User: What is the target, and where on it is the binder modelled to sit? The binder is a 79-residue minibinder.

Target sequence: MSHSTIRSYLHLSPSIAKDVYIDVTATVIGDVRLSEDVSIWPMVVIRGDVNYVSVGARTNIQDGSVLHVTHASENTPNGFPLIIGDDVTVGHKAMLHGCTIGNRVLVGMGSILLDGAIIEDDVLIGRRKPSTTW

Starting binder sequence: SSPEFLDFLERKKAVLKAFLAPLMEMPDDFDEMAEERLQQYVTQLRHRFPNVSPEDEARFIRELREVIAEYKAKLDAMQ

Structure prediction before any mutation:
Amino acid sequence: MSHSTIRSYLHLSPSIAKDVYIDVTATVIGDVRLSEDVSIWPMVVIRGDVNYVSVGARTNIQDGSVLHVTHASENTPNGFPLIIGDDVTVGHKAMLHGCTIGNRVLVGMGSILLDGAIIEDDVLIGRRKPSTTW
Amino acid sequence: SSPEFLDFLERKKAVLKAFLAPLMEMPDDFDEMAEERLQQYVTQLRHRFPNVSPEDEARFIRELREVIAEYKAKLDAMQ
Repeated sequence: MSHSTIRSYLHLSPSIAKDVYIDVTATVIGDVRLSEDVSIWPMVVIRGDVNYVSVGARTNIQDGSVLHVTHASENTPNGFPLIIGDDVTVGHKAMLHGCTIGNRVLVGMGSILLDGAIIEDDVLIGRRKPSTTW
Repeated sequence: SSPEFLDFLERKKAVLKAFLAPLMEMPDDFDEMAEERLQQYVTQLRHRFPNVSPEDEARFIRELREVIAEYKAKLDAMQ
């Protein structure tokens, strides 16, 4: 049985390339462009409703991450799409909103990247962990 | 083993090496992240090849663990 949470927003439908894995609990809505060999893990939400989301080849988006965008407006004519390059790892429960991420980046779990942030190729962004100083 | 499986295995080994190399700069996280990535690749294997034989699956896991062990040995030598 298909548990399709992969759906259109108005006339915009996800574009899914070969060998993409999308967990049945993940939600993918609208103009979301998933390149080859991308994997989307449980409870991820990707919503390309008011702008597009583009995810490069072999990138994995780990459990519980939220990927969203900002609409175009008079003051921001292009809005803020979400653009993620090739070979990126987006760690658990990351919040990515309207940013641009290059290739071969590690986005540590719990990271928060907001509109207009630019992360260049080959960056390692540390993971957000609870304090262990007891 | 089919040519498609062998190609998939070699692609995953190459991508795994590319992932593990920079992870050596994060030694406290290496073991957890390497194991998690291996499990992701096993899930992808079963999705791509739902009829994969037990022998091929065991080979896939073994060869990827060998790659992880190689990089772990390098990391340990840096101590």

Model: The target is a bacterial transferase, or possibly one domain of it. The site is made of loops, which present the aromatic Y21 and W41, the aliphatic L106 and L124, and charged residues such as D19, D37 and R127. All structures and outcomes here are computed rather than measured, with each effect coming from a comparison of predicted interfaces.

User: The binder's Q40, in helix 2, rests against the target's W41. What does Q40W do?

Model: It is predicted to impair binding severely. The mutant has no reliable placement on the target, so its contacts cannot be read. A plausible inference is that the bulky indole does not fit where the slimmer glutamine does. The starting sequence remains the working design, on which the next mutant is built.

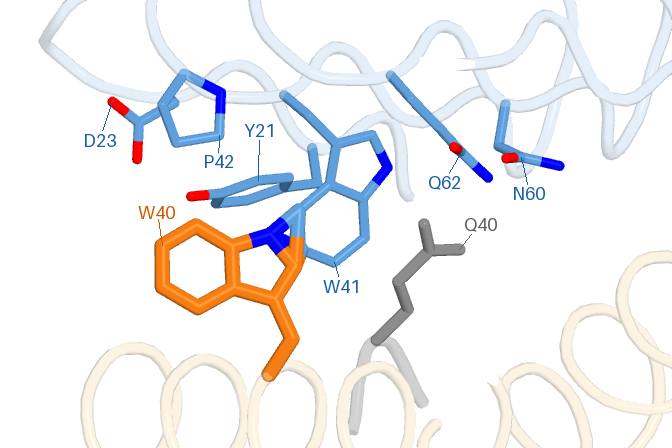
Q40W near target residues Y21, W41, N60 and Q62, with the old side chain in gray, the new one in orange and the target's residues in blue. Each close-up shows one of several predicted models, with close polar atoms joined by dashes; the description keeps to bonds found in a majority of the models.

User: Binder residues E36 and R37 hydrogen-bond to the target's H92 and T89, respectively. What about E36G with R37Q?

Model: The pair is predicted to impair binding and is dropped. The binding arrangement becomes uncertain. Glycine may loosen helix 2, and glutamine lacks arginine's reach and charge, but this mutant cannot separate the two effects.

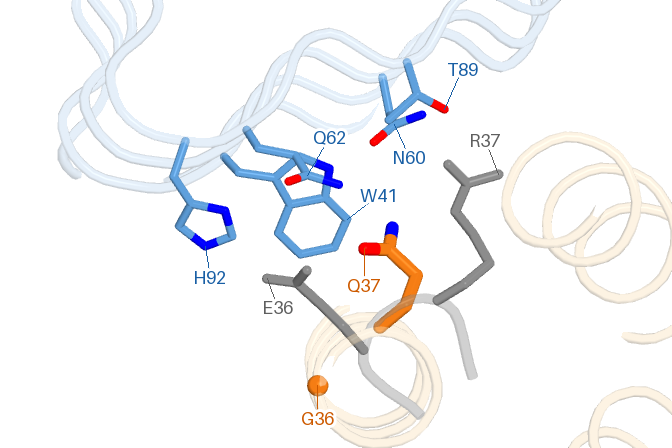
E36G and R37Q, with target residues N60, Q62, T89 and H92.

User: The binder's H47 lies against the target's Y21. How does H47M fare?

Model: This mutation is predicted to impair binding, and the binder finds no dependable pose. Perhaps a compact ring suits the tyrosine better than a flexible methionine chain does. H47 stays.

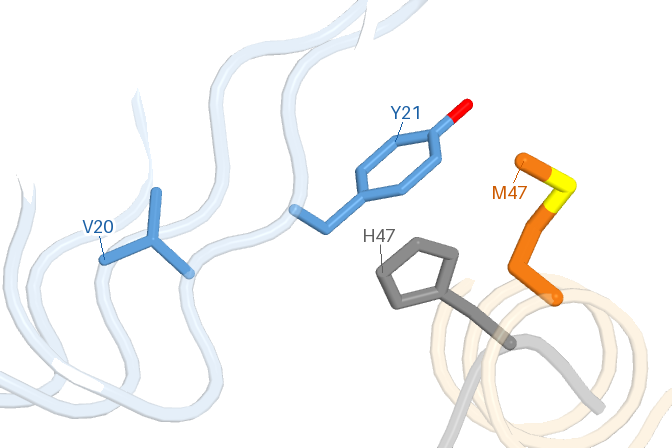
H47M beside target residues V20 and Y21.

User: Both Q40 and Q44 of the binder touch the target's W41. What happens with Q40I and Q44N together?

Model: Together they are predicted to impair binding greatly, so neither is kept. No trustworthy complex emerges. Isoleucine puts a branched, nonpolar group close to the helix backbone, while asparagine shortens the reach of the amide. Either could disturb the fit around the tryptophan.

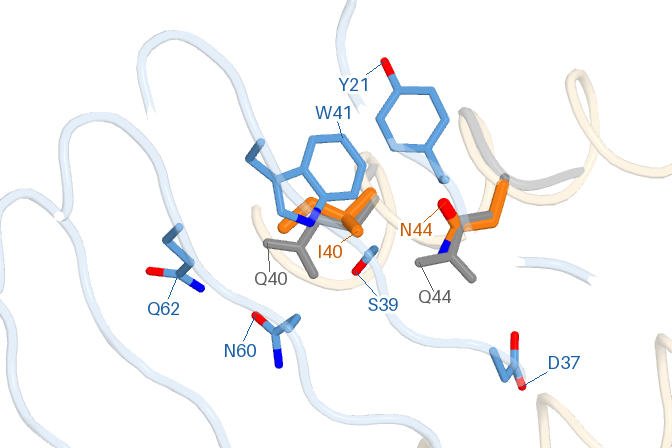
Q40I and Q44N laid onto the earlier design's pose, with target residues Y21, S39, W41 and Q62.

User: The binder's K12 only grazes the target's D37, while H47 meets the target's Y21. What do K12Y and H47W do?

Model: They are predicted to impair binding sharply and are set aside. The pose is too uncertain to interpret. Since H47M also fares poorly, losing the histidine is a reasonable suspect, though the tyrosine at position 12 may contribute.

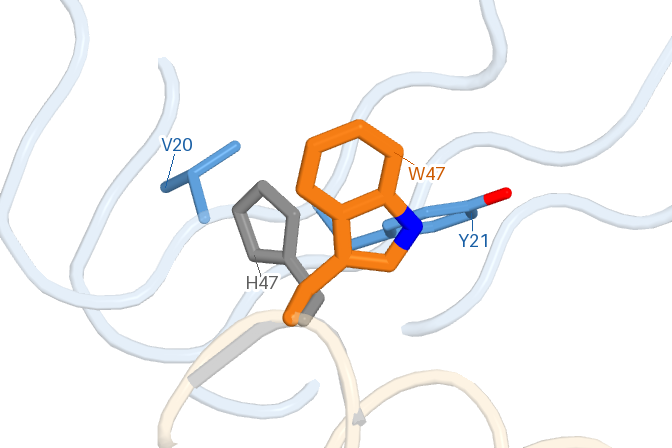
H47W superimposed on the earlier design's pose, with target residues V20 and Y21.

User: What about E36D alone, at the binder position that hydrogen-bonds to the target's H92?

Model: Predicted binding is essentially unchanged, and the working design keeps E36. The shorter aspartate gives up that hydrogen bond and just brushes the target's Q62. This suggests that the bond to H92 contributes little, at least while an acidic side chain remains.

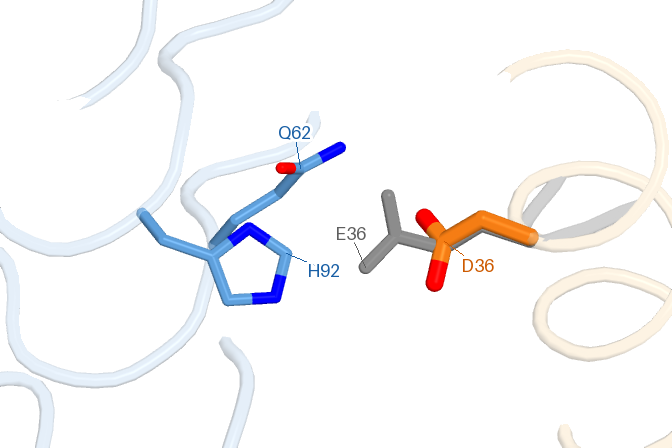
E36D with target residues Q62 and H92.

User: And Q44S alone, where the binder's glutamine leans on the target's W41?

Model: Serine there is predicted to impair binding and is not retained. It hardly reaches the target's Y21 and W41, and elsewhere the binder's M33 loses contact with the target's R127. Position 44 probably needs enough length to cover those aromatic rings.

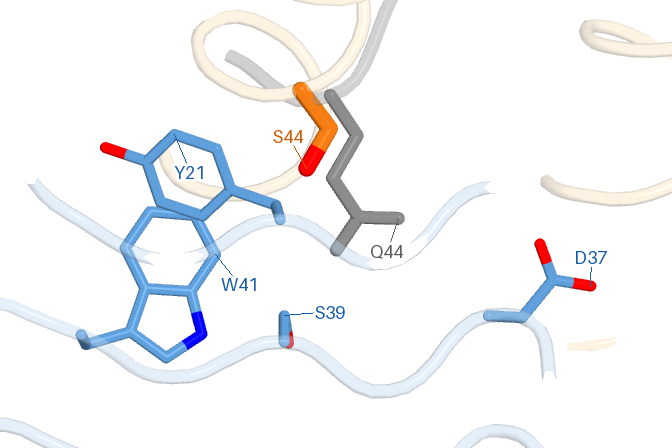
Q44S with target residues Y21, D37, S39 and W41.

User: The binder's P22, in helix 1, contacts the target's L124, and Q40 contacts its W41. What comes of P22W with Q40I?

Model: This combination is predicted to impair binding heavily and is discarded. The binder cannot be placed with confidence. Both mutants containing Q40I fare very poorly, which casts suspicion on isoleucine, but neither isolates it, and a large tryptophan at position 22 could be disruptive too.

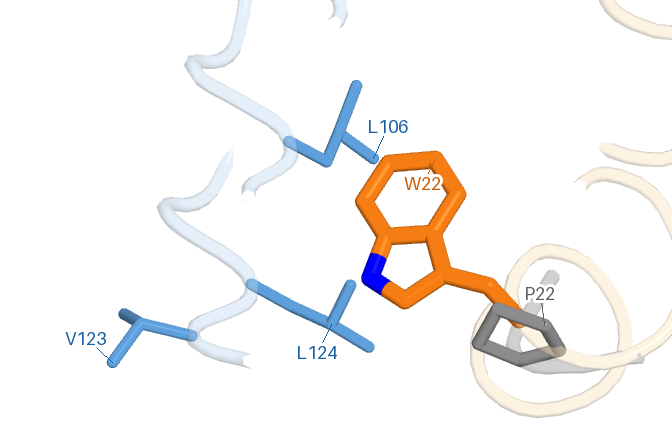
P22W laid onto the earlier design's pose, with target residues L106, V123 and L124.

User: A18, in the binder's helix 1, has no consistent contact with the target. What does A18T do?

Model: A18T is predicted to improve binding, and it enters the working design. The threonine sits against the target's D87, so its added size likely bridges a gap that alanine leaves open. Meanwhile the target's R127 loses its salt bridge with the binder's E32 and its packing with M33, suggesting that those contacts are dispensable.

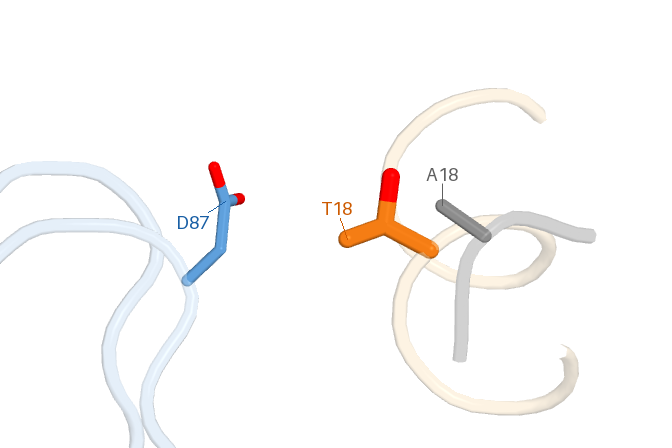
A18T beside target residue D87.

User: The binder's loop residue M26 nestles against the target's L106. With T18 in place, how does M26H compare?

Model: Histidine is predicted to impair binding, so M26 stays. The new side chain touches the target's L124 instead. The binder's E32 and M33 regain their contacts with the target's R127, while E36 loses its hydrogen bond to the target's H92. A flexible, nonpolar methionine probably matches this leucine patch better than a polar ring does.

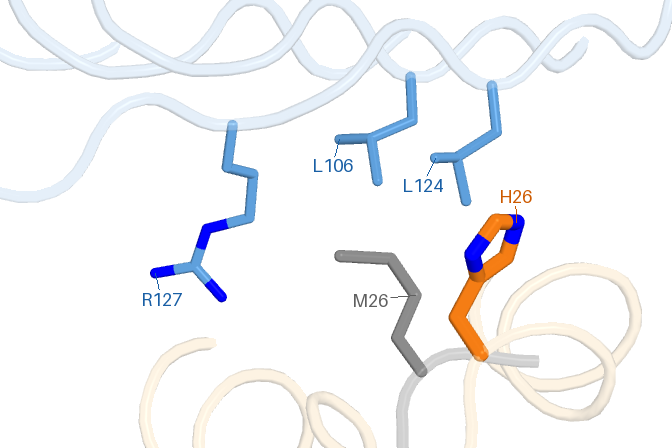
M26H with target residues L106, L124 and R127.

User: V15, in the binder's helix 1, touches the target's R58. What about V15M?

Model: It is predicted to improve binding greatly and joins A18T in the working design. Methionine keeps the contact with R58 and extends to the target's D37. The binder's K12 loses a salt bridge to D37, while its D29 picks one up with the target's R127. The likely benefit is reach, since a long, unbranched side chain can lie along the carbon portions of charged residues.

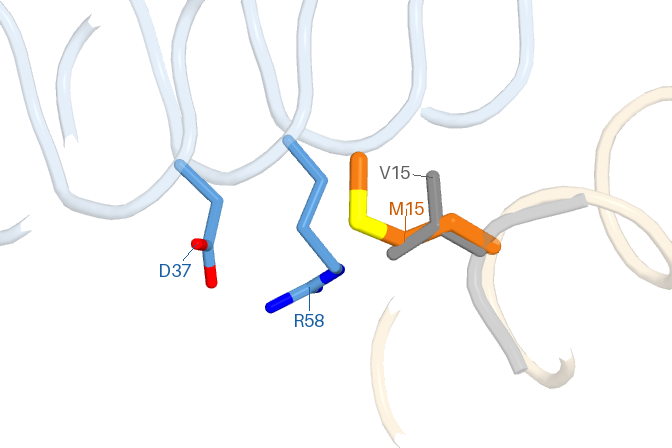
V15M with target residues D37 and R58.

User: The binder's Q40 now touches the target's W41 and hydrogen-bonds to its Q62, and the binder's R48 forms a salt bridge with the target's D19. What do Q40L and R48Y do?

Model: The two are predicted to impair binding severely, and neither carries forward. There is no credible pose to inspect. Leucine cannot make glutamine's hydrogen bond and tyrosine cannot supply arginine's charge, so either loss, or both, could be responsible.

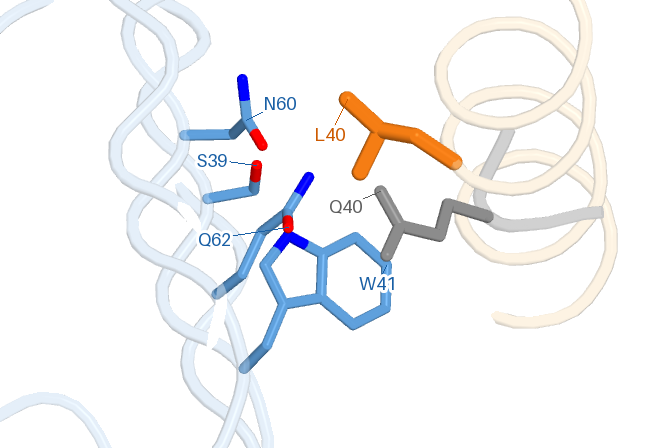
Q40L with target residues S39, W41, N60 and Q62.

User: The binder's R11 forms salt bridges with the target's D19 and D37. What if R11H is combined with Q40R, at the position facing the target's W41 and Q62?

Model: That mutant is predicted to impair binding by a wide margin, leaving the working design as it is. The binder's H11 makes only a hydrogen bond to D37. Its R40 lies against W41 and Q62 and forms a salt bridge with the target's D63, and its K12 pairs with D37 again. Losing R11's charge pairing may outweigh these additions, or arginine may be awkward at position 40 despite its contacts.

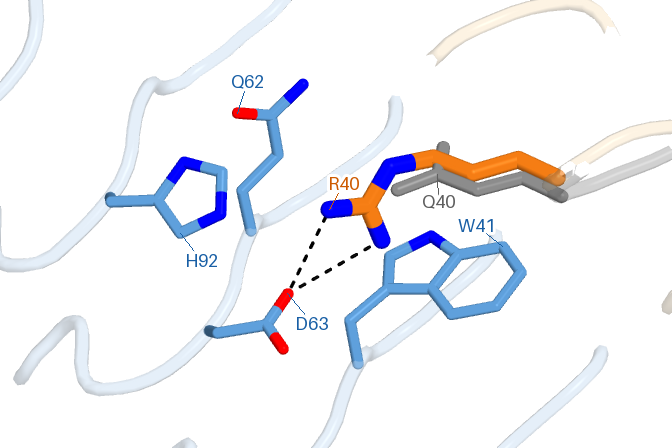
Q40R with target residues W41, Q62, D63 and H92.

User: D29, in the binder's helix 2, has a salt bridge to the target's R127. What is the effect of D29P?

Model: Binding is predicted to stay about level, and the mutation is not adopted. Proline makes no lasting target contact, so the aspartate's salt bridge seems to add little. Proline is often tolerated at the start of a helix, which may apply here.

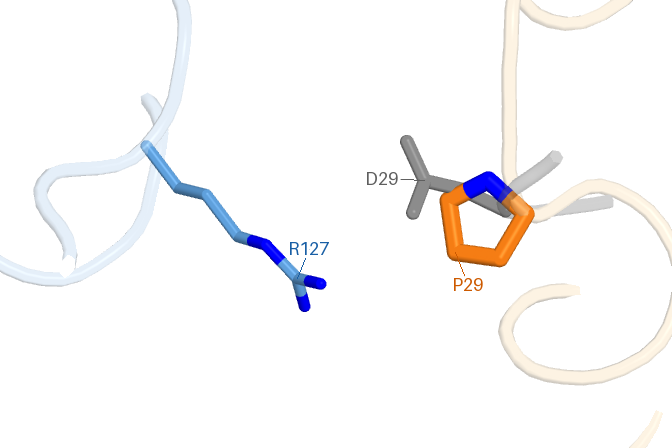
D29P with target residue R127.

User: The binder's D29 pairs with the target's R127, and its Q44 now touches the target's Y21 and W41. How do D29E and Q44M fare together?

Model: They are predicted to improve binding, and both enter the working design. E29 keeps the salt bridge and also packs against R127. M44 covers Y21 and W41 and adds the target's S39, while the binder's K12 recovers its salt bridge with the target's D37. Methionine plausibly suits the aromatic surface, and glutamate offers extra reach, but neither mutation can be credited alone.

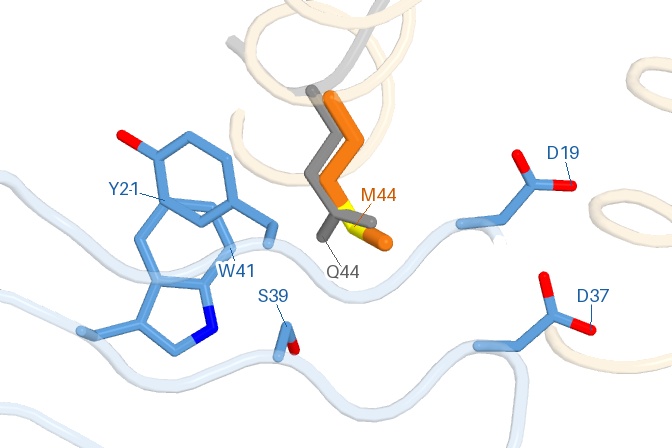
Q44M with target residues Y21, D37, S39 and W41.

User: K72, in the binder's helix 3, makes no regular target contact. What does K72R do?

Model: It makes no appreciable difference to predicted binding, and K72 stays. Arginine does not engage the target either, as is reasonable for a swap that preserves charge away from the interface.

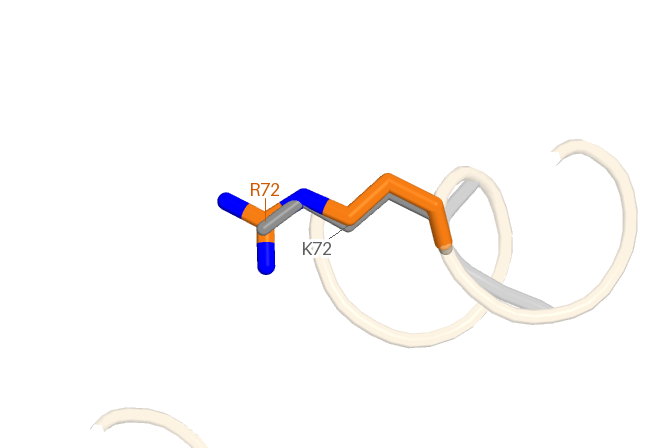
K72R, with no target residue close enough to be drawn.

User: What about Q40H, replacing the binder's glutamine that touches the target's W41 and hydrogen-bonds to its Q62?

Model: The prediction is for roughly equal binding, so Q40 remains. Histidine still lies against W41 but lacks the bond to Q62. That bond therefore appears optional, and moderate size with some polarity may be what this position needs.

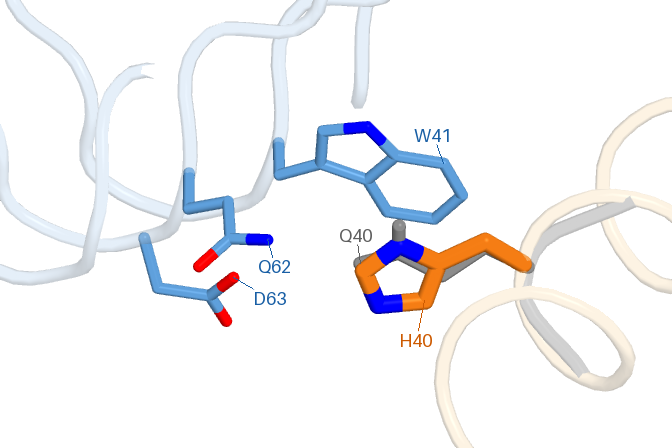
Q40H with target residues W41, Q62 and D63.

User: Which design ranks best overall?

Model: The one carrying V15M, A18T, D29E and Q44M. Together these are predicted to improve binding greatly over the start, and the interface is modelled with confidence.

Its sequence is: SSPEFLDFLERKKAMLKTFLAPLMEMPDEFDEMAEERLQQYVTMLRHRFPNVSPEDEARFIRELREVIAEYKAKLDAMQ

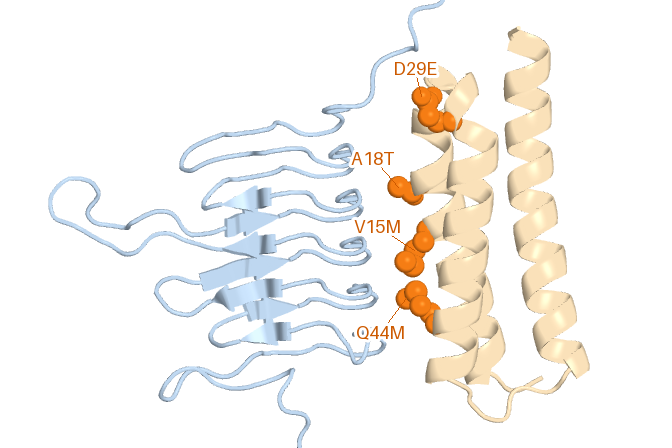
The whole final complex, with the target in pale blue, the binder in pale orange and the side chains that differ from the start as orange spheres.

User: What does this target want from a binder?

Model: The predictions favor a helix 2 that covers the target's Y21 and W41 with binder residues Q40, T43, M44 and H47. Position 40 does best with a medium-sized polar side chain, glutamine or histidine. Tryptophan is strongly disfavored there, as are the paired mutants containing isoleucine, leucine or arginine. Position 44 appears to need length, so serine is best avoided, and position 47 favors histidine over methionine.

On helix 1, the predictions favor a long methionine at 15 against the target's D37 and R58, and threonine at 18 against its D87. In the binder's loop, they prefer nonpolar M26 to histidine beside the target's L106.

They also support keeping the binder's positive R11 and R48 near the target's acidic D19 and D37, although that evidence comes only from paired mutations. By contrast, the binder's salt bridge from position 29 and its hydrogen bonds from positions 36 and 40 can each be lost with little predicted cost.